Mutating a nanobody against a gpW family protein

The surface this nanobody covers on the gpW family head-tail joining protein from Rhodopseudomonas is made of short N-terminal strands, a loop and one face of the adjoining helix. It mixes exposed backbone with small hydrophobic side chains and charged ones. All structures here are computed, and every verdict on binding is a prediction drawn from a modeled interface.

Target: MANLIVINGVSVDLDEPCAVVAALKRAEMEITLGGGVIAARFEDHEVSWTAANLSRLQDMIADYERKCAAAQGLRTRYAKRLRFVR

Starting nanobody: QVQLQESGGGLVQAGGSLRLSCAASGSISSFLVVGWYRQAPGKQRELVAHSYRTGSLYYADSVKGRFTISRDNAKNTVYLQMNSLKPEDTAVYYCNALKDGPHGRNEEYWGQGTQVTVSS

Modelled complex:
């Protein structure tokens, strides 16, 4: 079963970190531009973000940006290894 | 901006099939995730299927084995093939996409919806 996060009515698989970053950055932009509250629902809990605690959302974005970059770096290292298999 | 337009809905008898199309006004290769949601009268909108740019797919348990999501990059179109339709599949079906935007700005798009009605 996919482990979904639902952000403002849009569901994203947490095992897809680059998509998670995109959904979280969309939420950040909406708060920054329009204020208000954005909620995210995990399988077992819900969190809410506002301008007052926006730094918590930004921390989560940074975490998933690192996960997204790691996934891309692993693919790059694997491709280089294949070239040297002779 | 990308626009999404659904088509292919209609009235069909139980056990029948329909194929929904979601035509995008731009390249769908930039969609980090694209999928289908549905909303029946008086109910909350629910996820039906996702297609991720990584190749991963997701299907709601209620549609597994009956529905198939696919992409056609040449036509910039996403499909939902719906087989063995049941009256409980009756809903407005929406296409949704989350795009990798310029300068790290990510964008979300929704279509206007297409009605699917399955009679018993």
């Amino acid at each position: 079963m996919a482990n979904l996060i639902v952000i403002n009515g849009v569901s994203v698989d947490l095992d897809e970190p680059c998509a998670v970053v995109a959904a979280l950055k969309r939420a950040e932009m909406e708060i920054t531009l329009g204020g208000g509250v954005i909620a995210a629902r995990f399988e077992d809990h819900e969190v809410s973000w506002t301008a007052a605690n926006l730094s918590r959302l930004q921390d989560m974005i940074a975490d998933y940006e690192r996960k997204c970059a790691a996934a891309q770096g692993l693919r790059t290292r694997y491709a280089k290894r294949l070239r040297f298999v002779r | 901006q990308v626009q999404l337009q659904e088509s292919g809905g209609g009235l069909v008898q139980a056990g029948g099939s329909l194929r929904l199309s979601c035509a995008a006004s731009g390249s769908i290769s930039s969609f980090l995730v694209v999928g289908w949601y549905r909303q029946a009268p008086g109910k909350q909108r629910e996820l039906v299927a996702h297609s991720y740019r990584t190749g991963s797919l997701y299907y709601a348990d209620s549609v597994k084995g009956r529905f198939t999501i696919s992409r056609d990059n040449a036509k910039n179109t996403v499909y939902l093939q719906m087989n063995s339709l049941k009256p409980e599949d009756t809903a407005v079906y929406y296409c949704n996409a989350l795009k990798d935007g310029p300068h790290g700005r990510n964008e979300e798009y929704w279509g206007q919806g297409t009605q699917v009605t399955v009679s018993s």

Numbering runs sequentially along each chain, not by an antibody scheme. At the start, the binder's Tyr37 and His50 hydrogen-bond to the backbone of target Ser11. In CDR2, Tyr52 bonds to the backbone of target Asp13, Thr54 and Ser56 bond to target Glu16, and Tyr58 covers target Ala2 and Leu4. CDR1 and CDR3 meet the helix. All mutations are in the binder.

Trial 1 makes Y52H, S56Y and Y58N in CDR2 and scores far below the starting design. The model cannot place this variant reliably. Histidine may be too short for Tyr52's bond and its contact with target Asp13, Glu16 and Ala19, and the Ser56 and Tyr58 contacts are disturbed too.

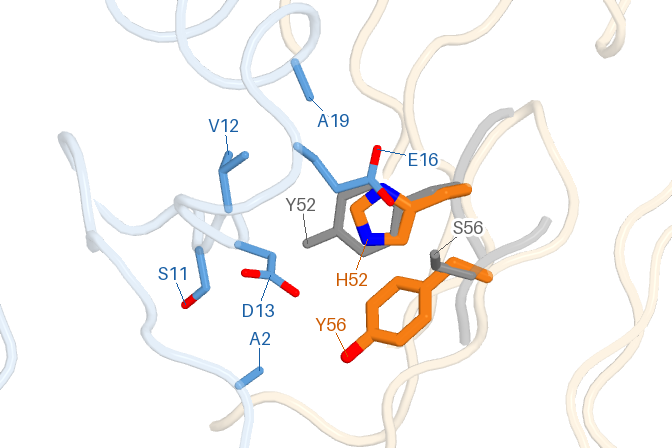
Y52H and S56Y laid onto the earlier pose near target Asp13, Glu16 and Ala19, with old side chains gray, new ones orange and target residues blue. In every panel, a dashed line is a polar contact in that particular model; the discussion ignores those that don't recur across predictions.

Trial 2, with Y58S, G104L and E108N, also scores far below the start, and its pose is uncertain. Neutralizing Glu108 should ease repulsion from target Glu30, but serine offers little to replace Tyr58's ring against target Ala2 and Leu4. Gly104 had only grazed target Lys25.

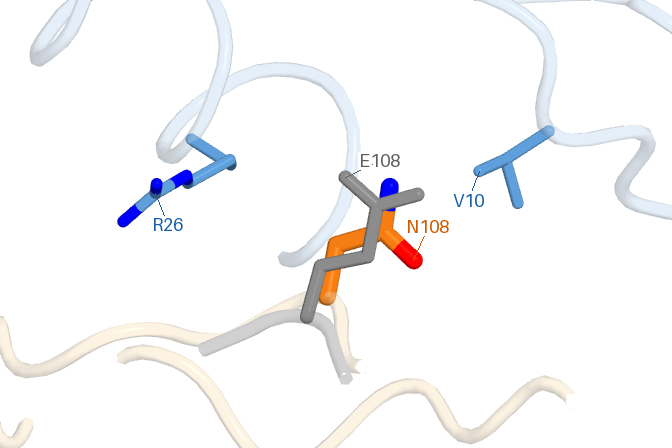
E108N with target Val10 and Arg26.

Trial 3 combines Y58L, N106G and E108D, scoring far below the start without a dependable pose. Leucine keeps position 58 hydrophobic but lacks the flat ring, glycine removes the side chain that lay against target Ala22, and aspartate retains the negative charge.

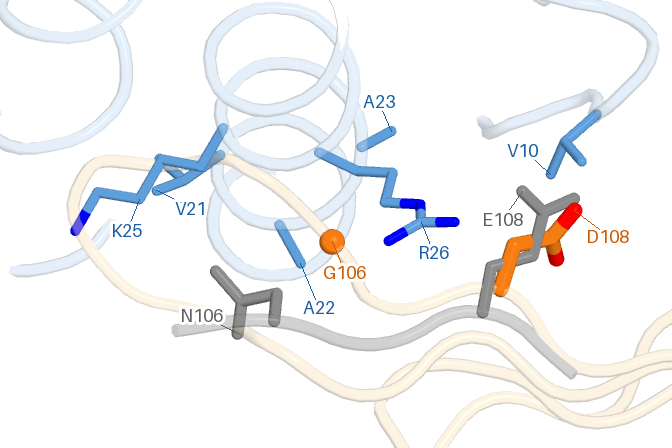
E108D and N106G laid onto the earlier pose near target Ala22 and Arg26.

Trial 4 changes CDR3 with G104W, R105V and N106G. It scores far above the start and becomes the running best. Trp104 reaches target Cys18. Where Arg105 only brushed target Met29, Val105 lies against Lys25, Arg26 and Met29, whose long side chains offer nonpolar surface. The Gly106 backbone hydrogen-bonds to the backbone of target Ala22 and to Arg26, and the His103 backbone bonds to target Lys25. Glu108 is no longer near target Glu30 and pairs with Arg26. Shedding a positive charge and gaining flexibility plausibly let the loop settle on this basic patch, though N106G was not enough in trial 3.

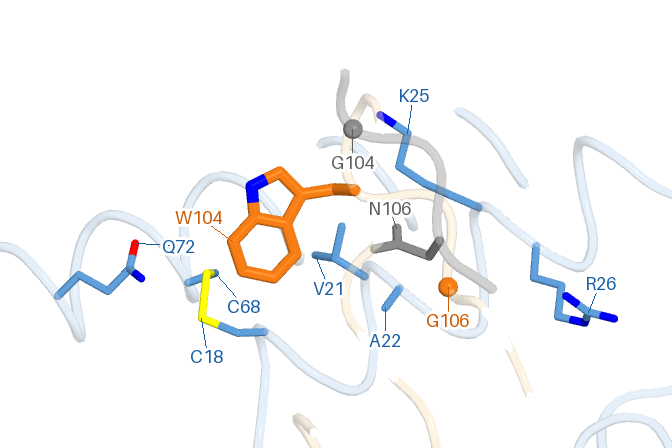
N106G and G104W with target Cys18, Ala22, Lys25 and Arg26.

In trial 5, Y52I, L98R and V105F score far below the new running best, with no trustworthy placement. Isoleucine cannot supply Tyr52's hydroxyl, arginine brings charge to where Leu98 met target Ala22 and Ala23, and phenylalanine may crowd Val105's site.

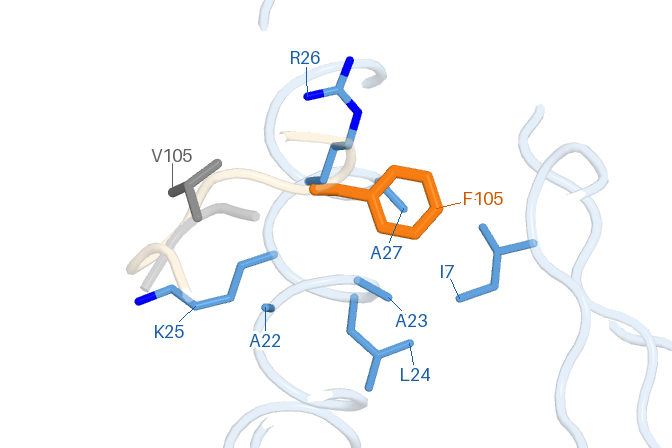
V105F laid onto the earlier pose beside target Lys25 and Arg26.

Trial 6 tries T54A, Y58W and V105F, and the score drops far below the running best. The pose is unresolved. Alanine forfeits Thr54's hydrogen bond to target Glu16, while the other mutations add bulk at existing contacts.

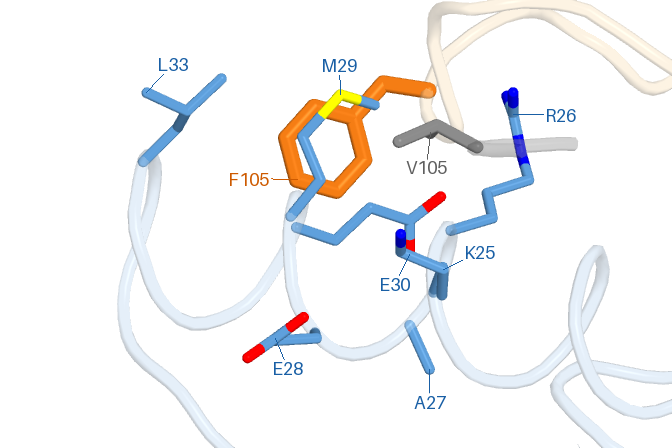
V105F laid onto the earlier pose among target Lys25, Arg26 and Met29.

Y52L, W104S and V105R make up trial 7, which scores far below the running best. The modeled binder sits differently: Leu52 meets target Glu28, Met29 and Thr32, and Ser104 and Arg105 just skim target Ala52. Losing Tyr52's backbone bond and returning a positive charge beside target Lys25 and Arg26 could both disfavor the earlier pose.

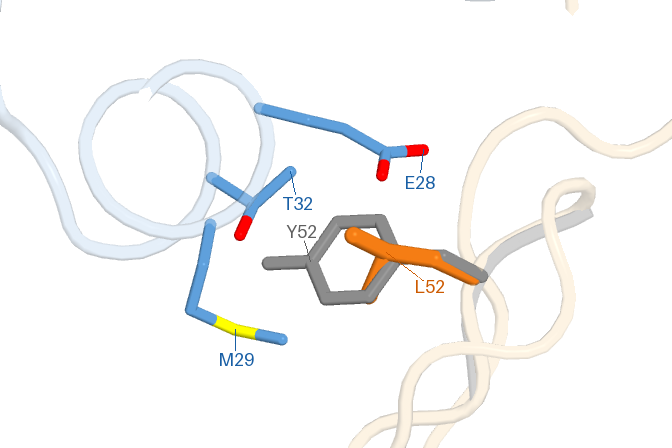
Y52L with target Glu28, Met29 and Thr32, the old binder laid onto the new pose.

Trial 8 introduces H50T, T54Y and G106L and scores far below the running best, its position in doubt. Threonine shortens the side chain resting on target Ser11, tyrosine is large for Thr54's place by target Glu16, and leucine may obstruct the close backbone approach Gly106 made to the helix.

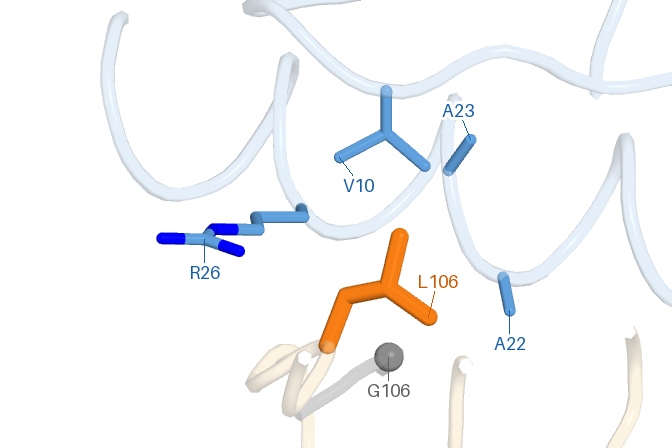
G106L with target Ala22, Ala23 and Arg26.

With Y52H, S56A and E108Q, trial 9 scores far below the running best and finds no settled pose. Each mutation threatens a polar link: Tyr52's to target Asp13, Ser56's to target Glu16, and Glu108's salt bridge with target Arg26.

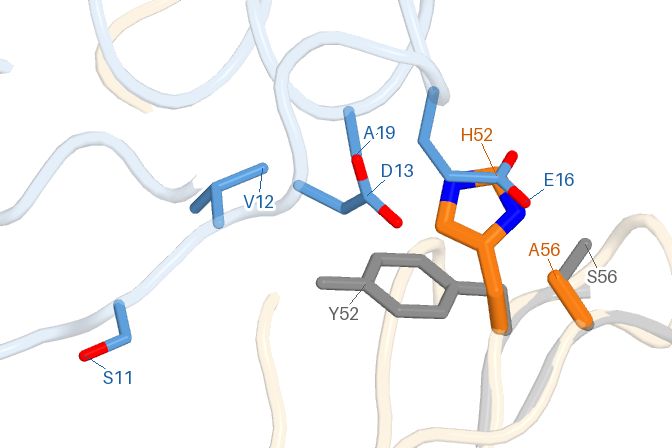
Y52H and S56A laid onto the earlier pose near target Asp13 and Glu16.

Trial 10 brings Y52R, N96T and W104Q, for a score far below the running best and an unreliable pose. Arginine might seem suited to target Asp13 and Glu16, but Tyr52 was bonding to backbone and providing a ring to lean on. Trp104's contact with target Cys18 is also at stake, whereas Asn96 scarcely reached target Val10.

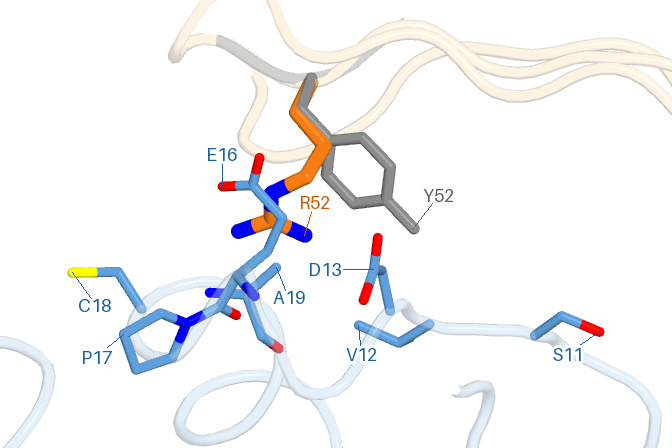
Y52R laid onto the earlier pose beside target Asp13, Glu16 and Ala19.

Trial 11 carries Y58I, V105L and G106D. It scores far below the running best, and the model is unsure where it sits. Aspartate could complement target Arg26, yet any side chain may interfere with Gly106's backbone bonds. The other mutations reshape the contacts of Tyr58 and Val105.

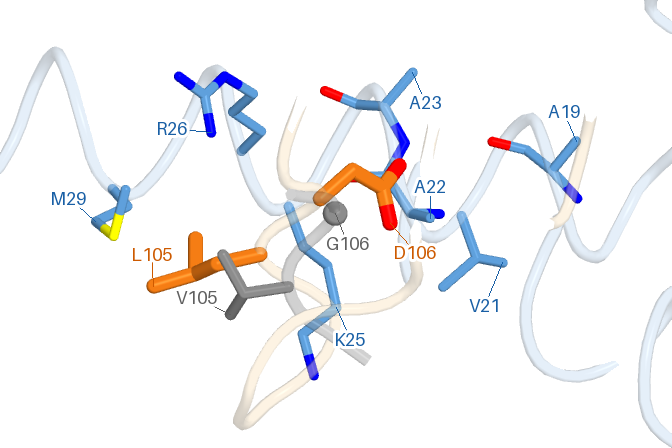
V105L and G106D laid onto the earlier pose near target Ala22, Arg26 and Met29.

In trial 12, Y52M, W104R and E107K score far below the running best, again without a clear placement. Methionine cannot reproduce Tyr52's hydroxyl bond. The replacements for Trp104 and the peripheral Glu107 add positive charge near target Lys25 and Arg26, which may repel the loop.

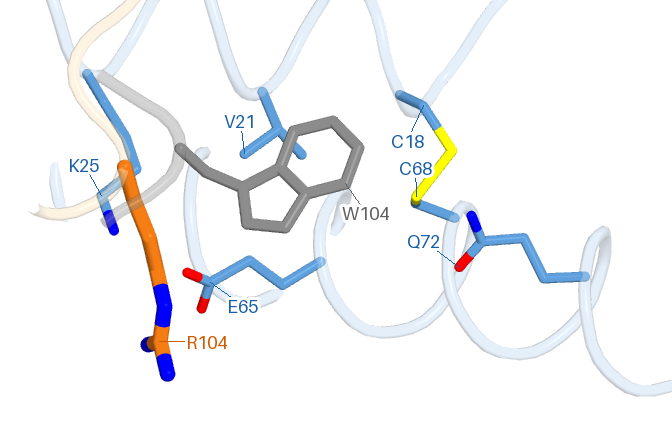
W104R laid onto the earlier pose near target Cys18, Val21 and Lys25.

Trial 13 groups S56L, L98F and V105R, scoring far below the running best with an uncertain pose. Leucine cannot hydrogen-bond to target Glu16 as Ser56 did, phenylalanine may be too large against target Ala22 and Ala23, and arginine again faces the basic patch.

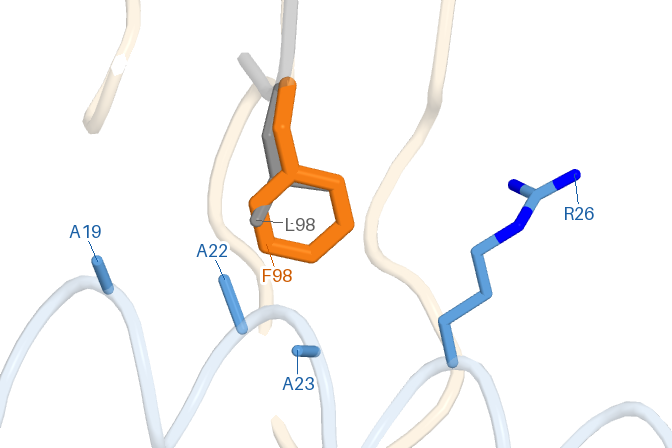
L98F laid onto the earlier pose beside target Ala22 and Ala23.

L32F, T54H and H103D, in trial 14, score far below the running best and yield no firm pose. Rings replace Leu32 against target Ala19 and Thr54 against target Glu16, possibly crowding both. His103 bonded to target Lys25 through its backbone, so that contact says little about aspartate's effect.

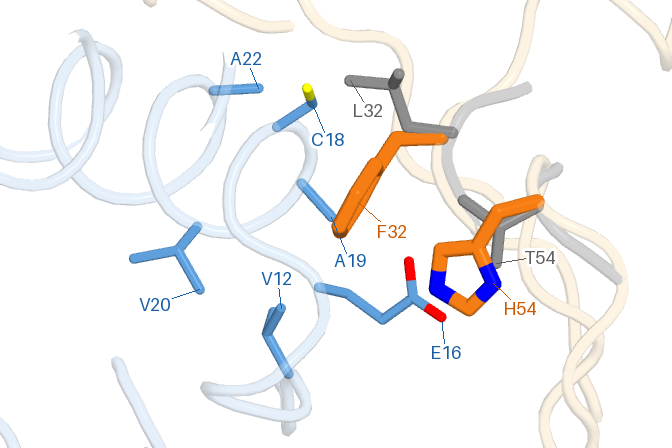
L32F and T54H laid onto the earlier pose near target Glu16 and Ala19.

Trial 15 makes L32I, W104A and E107N, and it too scores far below the running best, with its placement unresolved. Isoleucine branches differently against target Ala19, alanine strips away the ring that met target Cys18, and Glu107 had only brushed target Arg26. These modest contacts do not readily explain so large a fall.

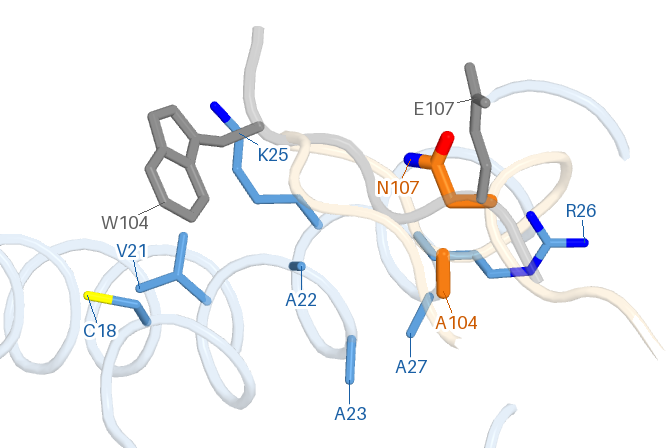
W104A and E107N laid onto the earlier pose near target Cys18 and Arg26.

Trial 16 joins L32F, T54P and G106K and scores far below the running best. No reliable pose emerges. Proline lacks the hydroxyl Thr54 offered target Glu16, lysine puts bulk and like charge where Gly106 met target Arg26, and position 32 is enlarged again.

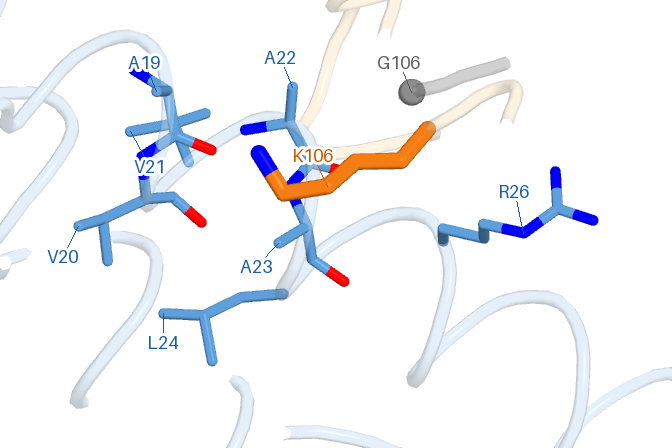
G106K laid onto the earlier pose near target Ala22 and Arg26.

Trial 17, with L98V, W104N and E108I, scores above the running best and takes its place. Val98 only grazes target Val10 and Ala22, where leucine lay against Ala22 and Ala23. Asn104 trades the contact with target Cys18 for light touches on Val21, Ala22 and Lys25. Ile108 gives up the salt bridge to target Arg26 but stays against Val10, a natural hydrophobic partner. The thinner contacts do not explain the gain, though they show that neither the tryptophan nor the salt bridge is essential in this combination.

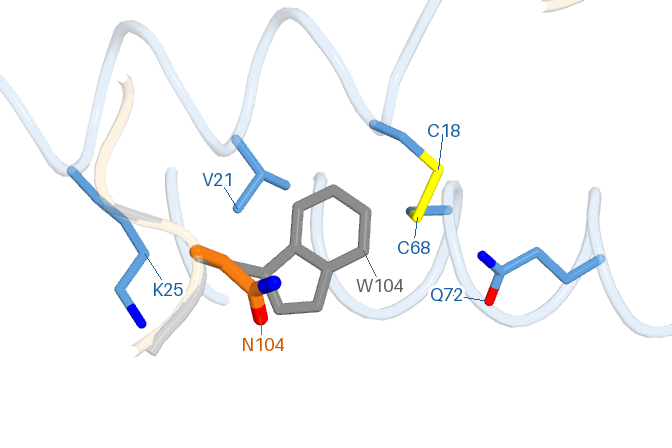
W104N with target Cys18, Val21 and Lys25.

In trial 18, T54Y, N104E and I108Q score far below that running best, and the pose becomes doubtful. Tyrosine again disturbs Thr54's bond to target Glu16, and glutamine is a more polar neighbor for target Val10. Any attraction between Glu104 and target Lys25 fails to compensate.

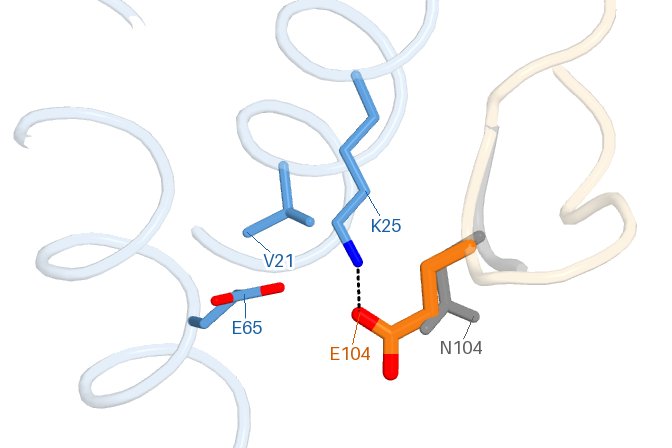
N104E with target Val21, Lys25 and Glu65.

Trial 19 installs H103W, N104Y and G106L, scoring far below the running best with no secure placement. All three enlarge the stretch of CDR3 that meets target Ala22, Lys25 and Arg26. Position 104 has held a ring before, so suspicion falls more on the loss of Gly106 or the bulk at 103.

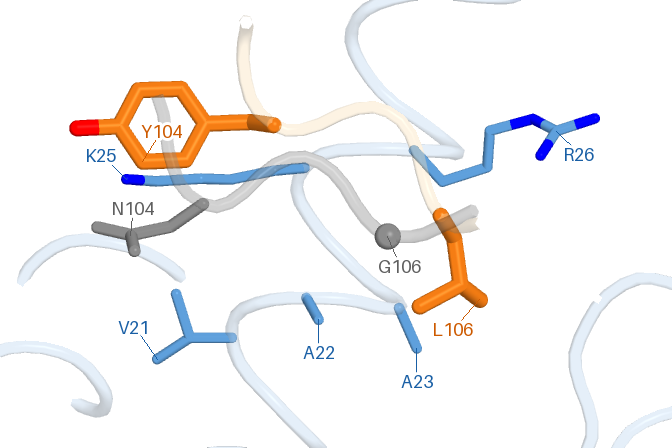
G106L and N104Y with target Ala22, Lys25 and Arg26.

The best design overall comes from trial 17. It carries L98V, G104N, R105V, N106G and E108I relative to the start, scores far above it, and has a confidently predicted interface.

Final nanobody: QVQLQESGGGLVQAGGSLRLSCAASGSISSFLVVGWYRQAPGKQRELVAHSYRTGSLYYADSVKGRFTISRDNAKNTVYLQMNSLKPEDTAVYYCNAVKDGPHNVGEIYWGQGTQVTVSS

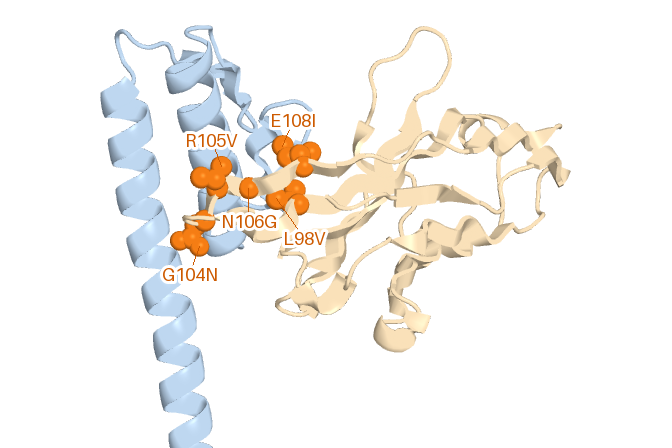
The whole final complex, target pale blue and binder pale orange, with side chains that differ from the start as orange spheres.

Because mutations always came in groups, the preference at any one position is an inference. Along the target's strands and loop, the predictions favor keeping the binder's original residues: Tyr37 and His50 bonding to the Ser11 backbone, Tyr52 giving a ring and a hydroxyl at Asp13, the small hydroxyl side chains of Thr54 and Ser56 at Glu16, and Tyr58 over Ala2 and Leu4. Leu32 suits target Ala19. Every variant that altered CDR2 scored far lower.

Against the helix, the predictions favor a CDR3 that can bring its backbone close. Gly106 bonds to target Ala22 and Arg26, the His103 backbone bonds to Lys25, and compact, hydrophobic Val105 rests on Lys25, Arg26 and Met29. Ile108 suits target Val10, while position 98 accepts leucine or valine and position 104 tryptophan or asparagine. The predictions argue against a side chain at 106, larger residues at 105, and added positive charge facing the target's Lys25 and Arg26.